Edits to an antibody Fv against Pseudomonas aeruginosa PA4608

The target is the cyclic diguanosine monophosphate-binding protein PA4608.

Target sequence: MSDQHDERRRFHRIAFDADSEILQGERRWEVLLHDVSLHGILVGQPQDWNGDPQRPFEARLYLGLDVLIRMEISLAWARDGLLGFECQHIDLDSISHLRRLVELNLGDEELLERELALLVSAHDD

Starting Fv, numbered sequentially along VH and along VL: VH: QVQLVQSGAEVKKPGSSVKVSCKASGGNFLLYTFHWVRQAPGQGLEYLGYIIHLFDTTNYNEKFKGRVTITADKSTSTAYMELSSLRSEDTAVYYCARDPIGRRDGYFEYWGQGTMVTVSS VL: DVVMTQSPLSLPVTLGQPASISCRSSQSLVPSSGIYFLYWFQQRPGQSPRRLIYKASTRDSGVPDRFSGSGSGTDFTLKISRVEAEDVGVYYCMQAGQGPPTFGQGTKLEIK

Predicted structure:
């Protein structure tokens, strides 16, 4: 069937593995990070996954001892053992870290700045 | 091949400063945390601090507050540790060590050969 | 700072016999997501430290399976099932879960 909805959001790839968690309330899941971008994350579905798709999640991507990327995320889709999340909110420190990771991987600071500007201008609506 | 090659031994007077270098090979310098640990003669290991150059992040053991400075130069793939206001009890072998960023459990995967710093009057 | 206390500090062992090194923390090392940030290092004479065990029980790459780590809470153990000549050296435990990384005093393993 060619009605393939491989319209999963394309995230700018970062060639970087990080220990990652998804949180919802007091529930926590360690996940395999596949991709991260300013717009969201793609992770492998953990075996004991029972997150409520109607409520927000928090992603934590651990970069170092006291350095992490924190995002408020919503589940956009789940299929084939993968979970696609959209970023709803990301704080300034996390944006700074993610910018440096993307810059290292892409080598194009101007593209990154355009993506950040779009994210800020698209706030709330 | 991973290697951390440190600068040579130094003899210093009390009150002076020392700056030890740690040149890294193997992998992208920006993708690692660089740590500094010391060992006084016949004694155990003591942590000094770290740098993650990619994120402009340093952290220092409070015991050394105001005396230790850790820096990096990505163009030469070199981390530095500077210890000021030297005292005789700072006589030790100073080690650099590294581990990949992005892992919570990655402490001190590789170590440099050590740099002997002797502080004597 | 968390104080790590090793026992014994000197450990003479006959070749081929087992050895056991204890490490006790002054505070419980409560796991984050089931991960104890407890490490064991070996320092052979005249050499830099080498990581043997991380996450309390995971052997590093290239570490022989005669080395094993265990423990929880405040009490951790490194075991060598059959001591070999190349195992001579000082063994350190370290925690990295609370405050700055802190090391035990070291255990000097010798062949008697």
């Amino acid at each position: 069937m060619s009605d393939q909805h491989d319209e999963r959001r394309r995230f700018h790839r970062i060639a970087f593995d990080a220990d990652s968690e998804i949180l919802q309330g007091e529930r926590r899941w360690e996940v395999l990070l596949h991709d991260v971008s300013l717009h969201g994350i793609l992770v492998g579905q953990p075996q004991d996954w029972n997150g409520d798709p109607q409520r927000p999640f928090e992603a934590r991507l651990y970069l170092g001892l006291d350095v992490l990327i924190r995002m408020e995320i919503s589940l956009a889709w789940a299929r084939d053992g993968l979970l696609g999340f959209e970023c709803q909110h990301i704080d300034l420190d996390s944006i700074s870290h993610l910018r440096r990771l993307v810059e290292l991987n892409l080598g194009d600071e101007e593209l990154l700045e355009r993506e950040l500007a779009l994210l800020v201008s698209a706030h709330d609506d | 091949q991973v290697q951390l090659v440190q600068s040579g031994a130094e003899v210093k007077k009390p009150g002076s400063s020392v700056k030890v270098s740690c040149k890294a090979s193997g992998g992208n310098f920006l993708l690692y945390t660089f740590h500094w640990v010391r060992q006084a003669p016949g004694q155990g290991l003591e942590y000094l601090g770290y740098i993650i150059h990619l994120f402009d992040t340093t952290n220092y053991n409070e015991k050394f507050k105001g005396r230790v400075t850790i820096t990096a130069d990505k163009s030469t793939s070199t981390a530095y540790m500077e210890l000021s206001s030297l005292r005789s009890e700072d006589t030790a072998v100073y080690y650099c060590a590294r581990d990949p960023i992005g892992r919570r459990d990655g402490y001190f995967e590789y170590w440099g050969q050590g740099t002997m710093v002797t502080v004597s009057s | 700072d968390v104080v790590m206390t090793q026992s014994p500090l000197s450990l003479p062992v006959t070749l081929g016999q087992p050895a056991s090194i204890s490490c006790r923390s002054s505070q419980s090392l409560v796991p984050s997501s089931g991960i104890y940030f407890l490490y064991w290092f070996q320092q052979r004479p005249g050499q830099s430290p080498r990581r043997l065990i991380y996450k309390a029980s995971t052997r590093d790459s290239g570490v022989p399976d005669r080395f094993s780590g265990s423990g929880s809470g405040t009490d951790f153990t490194l075991k060598i099932s059959r001591v070999e000549a190349e195992d001579v050296g000082v063994y350190y435990c370290m925690q990295a879960g609370q405050g700055p990384p802190t090391f035990g005093q070291g255990t000097k393993l010798e062949i008697k």

Every structure and every change in binding here comes from prediction, not measurement.

Mutant 1. VH Asp56Glu is computed to be neutral, so the starting design remains the baseline. The longer acid keeps the salt bridge to target Arg100 but no longer rests against that residue. Either acid appears able to supply the complementary charge.

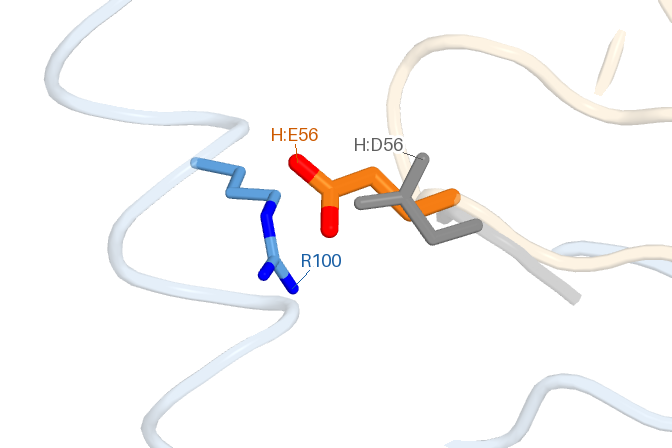
VH Asp56Glu beside target Arg100, with the old side chain in gray, the new one in orange and the target in blue. Dashes in these pictures mark polar contacts in a single prediction; the description keeps to bonds found in a majority of the models.

Mutant 2. Combining VH Asp56Glu/Asp105Glu with VL Phe37Tyr is also computed to be neutral, and the baseline stands. VH Glu56 pairs with target Arg100, while VH Glu105 sits near the like charge of target Asp19, just as the aspartate does. Neither ring at VL 37 makes steady contact with the target.

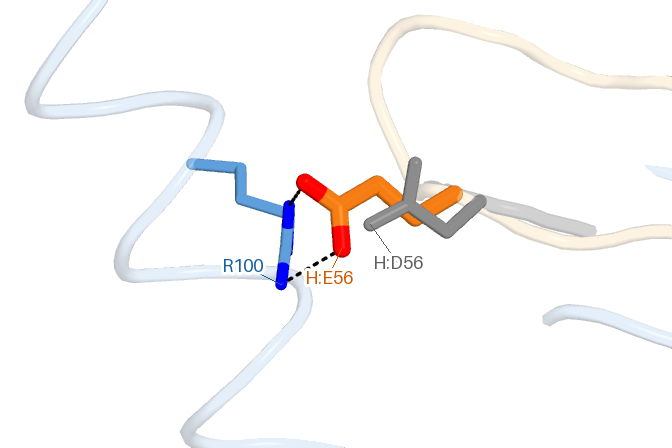
The VH Asp56Glu edit of this mutant, with target Arg100.

Mutant 3. VH Leu54Phe is computed to be strongly unfavorable and is dropped. The leucine lies against target Arg100 and Leu104, and its backbone hydrogen-bonds to that arginine. The mutant cannot be placed reliably on the target, so crowding by the larger, rigid ring is only a possible explanation.

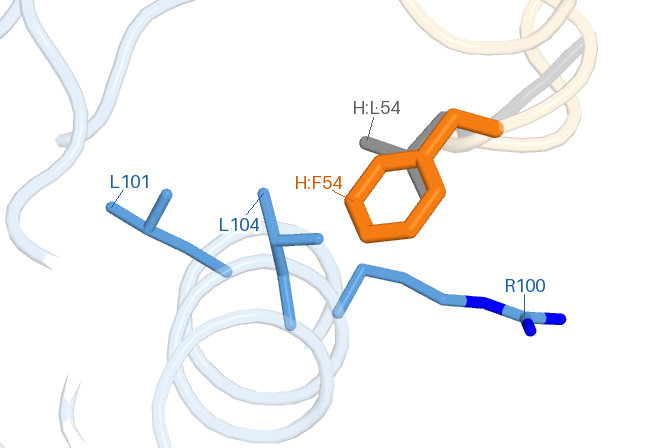
VH Leu54Phe with target Arg100, Leu101 and Leu104.

Mutant 4. For VH Phe55Tyr/Thr57Asp with VL Ser33Lys, the computed effect is strongly unfavorable, and none is kept. In the baseline, VH Phe55 nestles among target Leu63, Val67, His97, Arg100 and Leu101, VH Thr57 touches target Val67, and VL Ser33 hydrogen-bonds to target Glu21. Bringing a hydroxyl and a charge onto largely nonpolar surface may be costly, but the mutant has no dependable binding mode and no single edit can be blamed.

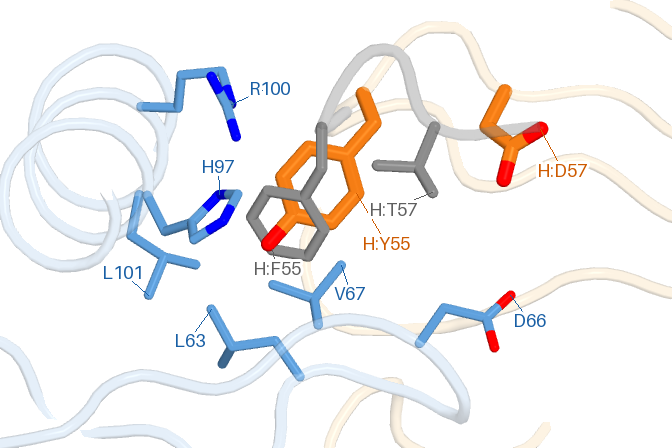
VH Phe55Tyr/Thr57Asp with target Leu63, Asp66, Val67, His97, Arg100 and Leu101.

Mutant 5. VH Gly106Ile is computed to be favorable and becomes the baseline. Where glycine has no steady contact, isoleucine reaches from CDR-H3 onto target Leu65, taking over from VH Tyr107. Covering that leucine with a branched hydrocarbon plausibly helps. Elsewhere, VH Arg103 gains a hydrogen bond to the backbone of target Asp17 and VL Ser33 bonds to target Arg28, while VH Arg104 loses its salt bridge to target Asp19.

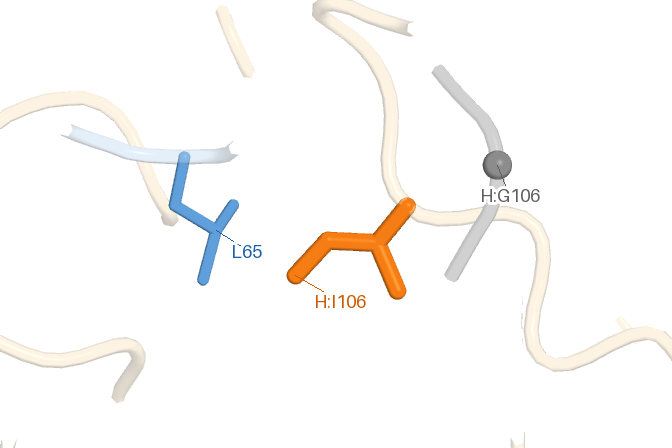
VH Gly106Ile with target Leu65.

Mutant 6. VL Ser33Tyr makes no appreciable computed difference and is not adopted. Serine hydrogen-bonds to target Glu21 and Arg28. Tyrosine gives up the glutamate but bonds to the arginine's backbone as well as its side chain, apparently an even trade.

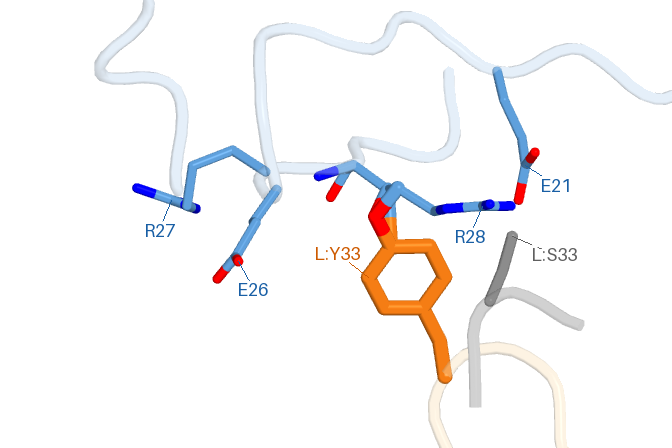
VL Ser33Tyr with target Glu21, Glu26, Arg27 and Arg28.

Mutant 7. The computed effect of VL Pro101Ser is unfavorable, so proline stays. Its ring in CDR-L3 presses against target Leu65, which serine only grazes. VH Ile106 also loses that leucine, although VH Tyr107 regains it. A small polar side chain seems a poor substitute in this nonpolar cluster.

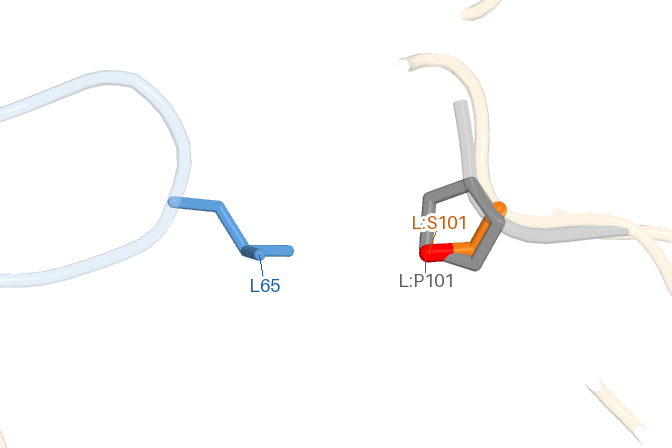
VL Pro101Ser with target Leu65.

Mutant 8. VL Phe37Pro is computed to be neutral and is left out. Neither residue holds a steady contact with the target, which may explain why so drastic an edit is tolerated. Contacts elsewhere shift both ways: VH Arg103 gains a salt bridge to target Asp19, and VL Ser33 loses its hydrogen bond to target Arg28.

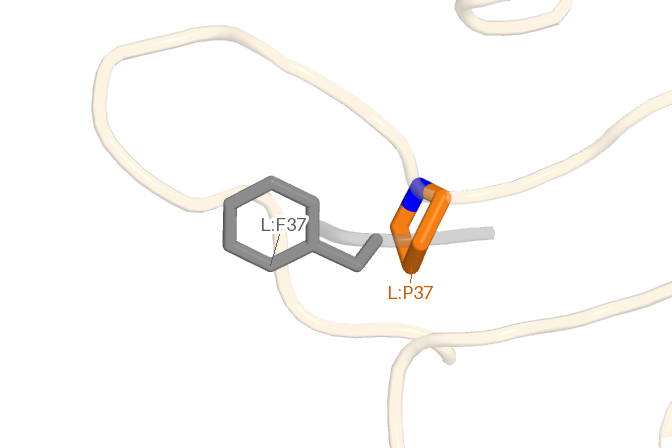
VL Phe37Pro, with no target residue near enough to draw.

Mutant 9. Together, VH Phe55Leu/Arg104His/Asp105Tyr are computed to be slightly unfavorable, leaving the baseline in place. VH Leu55 keeps target Leu63 and His97 but falls short of Arg100 and Leu101. VH His104 retains target Asp19 and Tyr62 without the salt bridge to Glu21, and VH Tyr105 removes a like charge near target Asp19 while making little contact. VH Ile106 also slips off target Leu65. These effects cannot be separated.

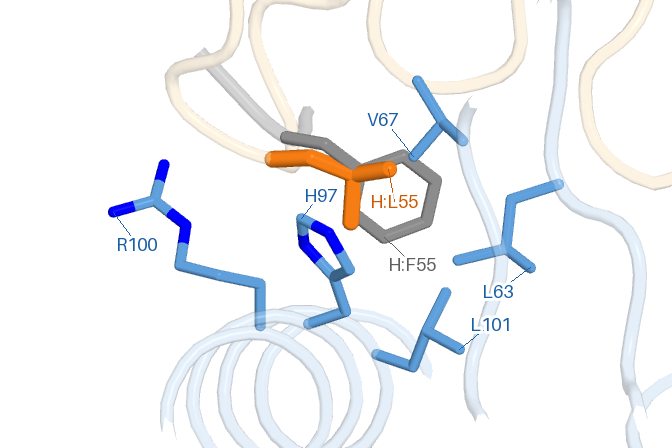
VH Phe55Leu with target Leu63, Val67, His97, Arg100 and Leu101.

Mutant 10. VH Ile101Tyr is computed to be unfavorable and is discarded. Both side chains lie against target Phe16, so the local contact does not explain the result. The larger ring may disturb the wider fit, since VH Phe55 loses target Leu101 and VL Ser33 loses its hydrogen bonds to target Glu21 and Arg28.

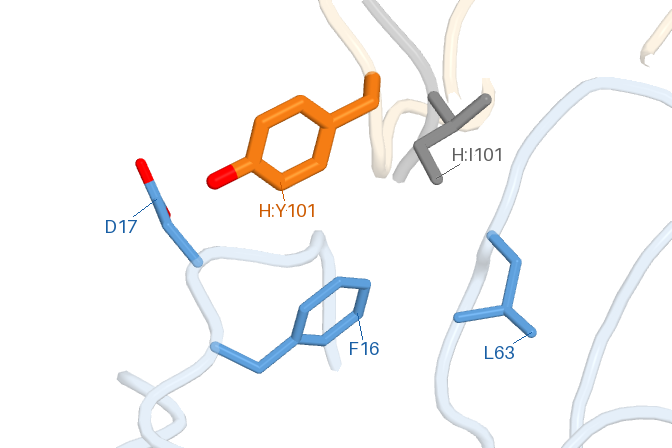
VH Ile101Tyr with target Phe16, Asp17 and Leu63.

Mutant 11. VH Asp105Glu with VL Ser32Asp/Ala56Val is computed to be favorable, and all three edits enter the baseline. VL Asp32 forms a salt bridge with target Arg28, where serine has no steady partner. VH Glu105 this time sits clear of target Asp19, and VL 56 has no steady contact before or after. VH His35 and Ile52 also settle onto target Leu65 and Gly64, respectively. Better charge matching is a plausible reason, but the credit belongs to the set.

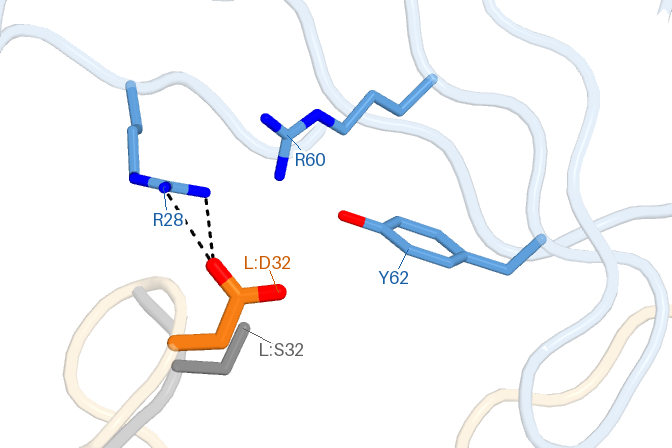
VL Ser32Asp with target Arg28, Arg60 and Tyr62.

Mutant 12. With VH Arg104Ile, the computed change is strongly unfavorable, and arginine is retained. Isoleucine keeps the backbone hydrogen bond to target Asp19 and the contact with Tyr62, but cannot pair with Glu21. VL Ser33 loses that glutamate too, VH Ile106 leaves target Leu65, and new contacts with target Leu112 and Glu115 suggest a shifted Fv. Mutant 9 also lacks the salt bridge at much less cost, so the branched, nonpolar side chain and the shift probably matter beyond the lost charge.

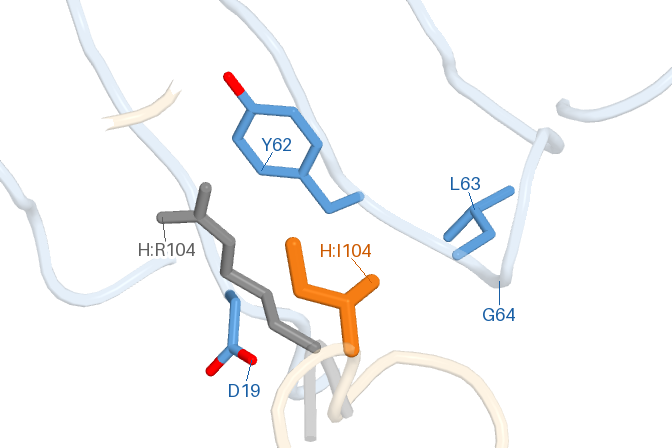
VH Arg104Ile with target Asp19, Tyr62, Leu63 and Gly64, the old binder overlaid on the new pose.

Mutant 13. VH Thr57Ala/Glu105Gly with VL Asp32Ser is computed to be neutral, and the baseline is unchanged. VH Ala57 largely lets go of target Val67, and VH Gly105 only brushes target Leu65. VL Ser32 replaces the salt bridge to target Arg28 with a hydrogen bond from its own backbone. That salt bridge thus looks dispensable here, which cautions against crediting it alone for mutant 11.

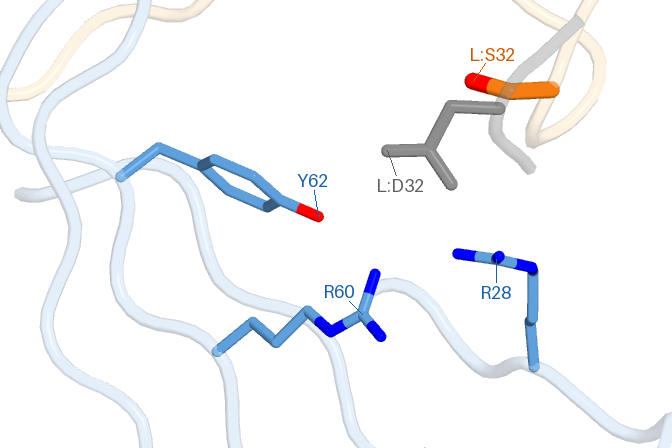
VL Asp32Ser with target Arg28, Arg60 and Tyr62.

Mutant 14. The combination of VH Arg103Met/Ile106Phe and VL Ser33Asn is computed to be strongly unfavorable and is rejected. VH Met103 forfeits the arginine's salt bridge and hydrogen bond to target Asp17, and VL Asn33 loses the serine's bonds to target Glu21 and Arg28. VH Phe106 still meets target Leu65. The lost polar contacts are a likely cause, though the ring's bulk may contribute.

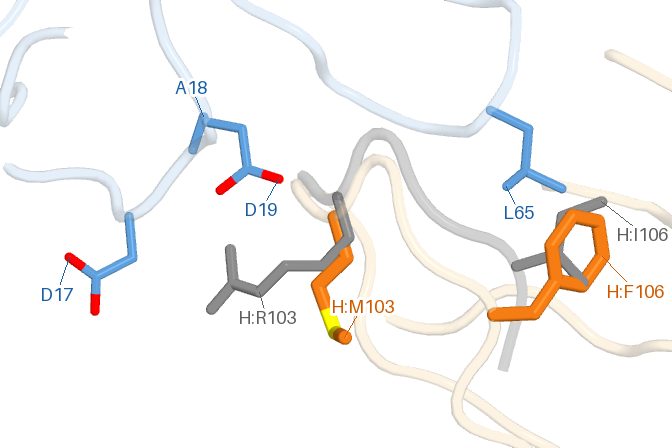
VH Arg103Met/Ile106Phe with target Asp17, Ala18, Asp19 and Leu65.

Mutant 15. VH Thr33Ile is computed to be slightly favorable and joins the baseline. Threonine in CDR-H1 scarcely reaches target Leu65, whereas isoleucine fits against both Gly64 and Leu65 of that loop. With no other contact changing, the small gain probably comes from added nonpolar surface.

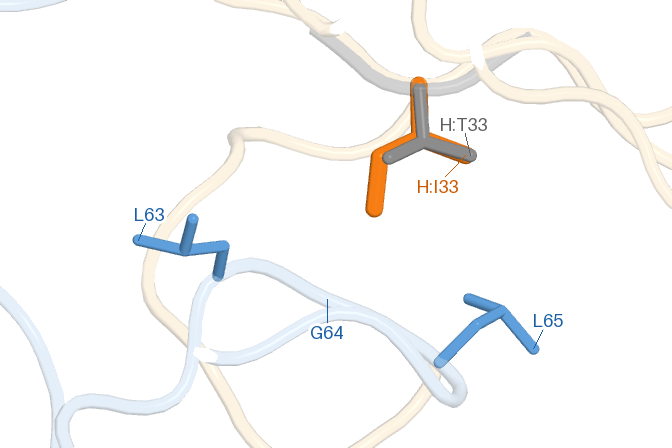
VH Thr33Ile with target Leu63, Gly64 and Leu65.

Mutant 16. For VH Ile106Pro the computed result is unfavorable, so isoleucine stays. Proline still touches target Leu65, but VH Tyr50 loses its hydrogen bond to target Asp66, VH Ile52 leaves target Gly64, and VH Arg103 loses its salt bridge to target Asp19. A new pairing of VH Arg104 with target Glu30 apparently does not compensate. Proline's constrained backbone may reshape the loop, suggesting that touching the leucine is not enough.

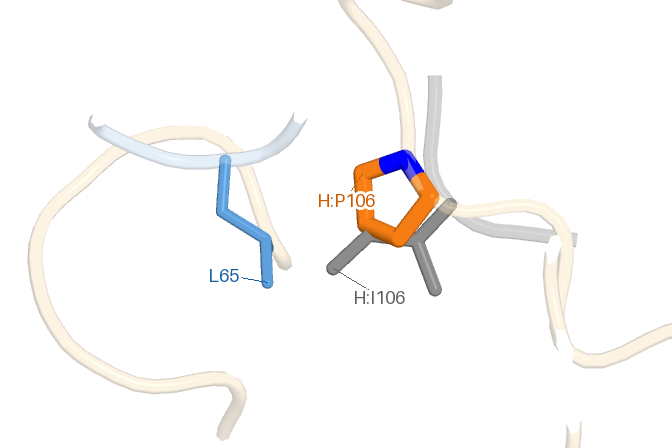
VH Ile106Pro with target Leu65.

Mutant 17. VH Phe55Trp is computed to be neutral and is not carried forward. Tryptophan keeps target Leu63, His97 and Leu101, extends to Val67 and Arg100, and hydrogen-bonds to the His97 backbone. Losses elsewhere may offset this, as VH Ile33 leaves target Gly64, VH Ile52 leaves target Val67, and VH Arg103 no longer pairs with target Asp19.

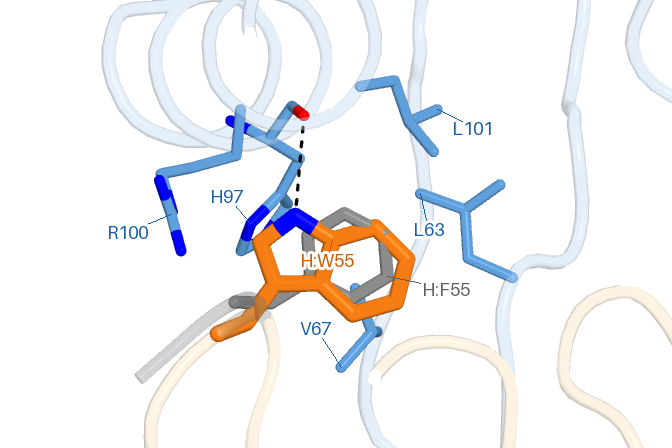
VH Phe55Trp with target Leu63, Val67, His97, Arg100 and Leu101.

Mutant 18. VH Gly102Ile is computed to be strongly unfavorable, and glycine remains. Its backbone hydrogen-bonds directly to the backbones of target Asp19 and Leu63. So close an approach probably leaves no room for a branched side chain, although the mutant's modelled placement is too uncertain to show this.

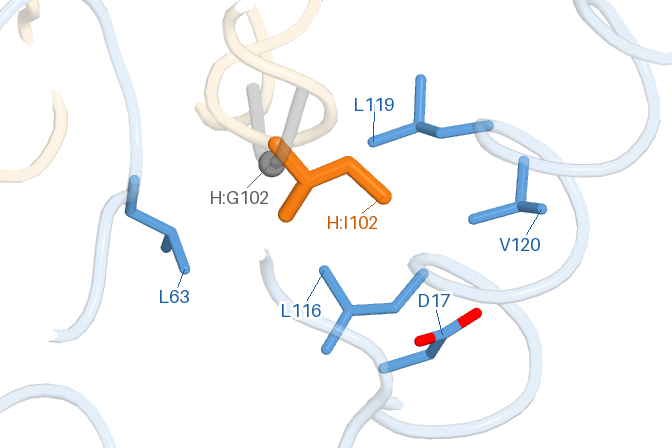
VH Gly102Ile with target Asp17, Leu63, Leu116, Leu119 and Val120, the old binder overlaid on the new pose.

The best design overall is mutant 15, carrying VH Thr33Ile/Asp105Glu/Gly106Ile and VL Ser32Asp/Ala56Val. Its binding is computed to be far more favorable than that of the starting Fv, and its interface is predicted with confidence.

Final design: VH: QVQLVQSGAEVKKPGSSVKVSCKASGGNFLLYIFHWVRQAPGQGLEYLGYIIHLFDTTNYNEKFKGRVTITADKSTSTAYMELSSLRSEDTAVYYCARDPIGRREIYFEYWGQGTMVTVSS VL: DVVMTQSPLSLPVTLGQPASISCRSSQSLVPDSGIYFLYWFQQRPGQSPRRLIYKVSTRDSGVPDRFSGSGSGTDFTLKISRVEAEDVGVYYCMQAGQGPPTFGQGTKLEIK

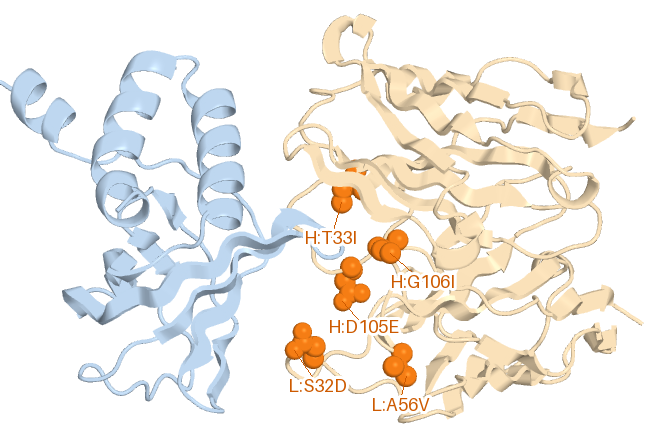
The final complex, with the target in pale blue, the binder in pale orange and side chains that differ from the start as orange spheres.

The predictions favor a binder that surrounds target Gly64 and Leu65 with nonpolar side chains. Isoleucine at VH 106, proline at VL 101 and, more modestly, isoleucine at VH 33 each have support from single edits. VH Tyr50 and Ile52 complete that cluster, and VH Tyr50 and Asn59 hydrogen-bond to target Asp66, though these positions are untested. Against the target helix bearing His97, Arg100 and Leu101, the favored arrangement is leucine at VH 54, phenylalanine or tryptophan at VH 55, and either acid at VH 56.

In CDR-H3, the predictions favor isoleucine at VH 101 against target Phe16, glycine at VH 102 for backbone pairing, and arginine at VH 104 facing target Asp19 and Glu21. Arginine at VH 103 suits target Asp17 and Asp19, on the weaker evidence of a combined mutant. Near target Arg28, serine or tyrosine serves at VL 33, while aspartate at VL 32 and moving the VH 105 acid clear of target Asp19 are supported only as part of a set.

The predictions argue against bulk at VH 102, aromatic rings at VH 54 and VH 101, isoleucine at VH 104, proline at VH 106 and serine at VL 101. More tentatively, they disfavor adding polarity at VH 55 and VH 57 together. They tend to reward close nonpolar contact around target Leu65 that leaves the neighboring backbone pairing and most polar contacts in place.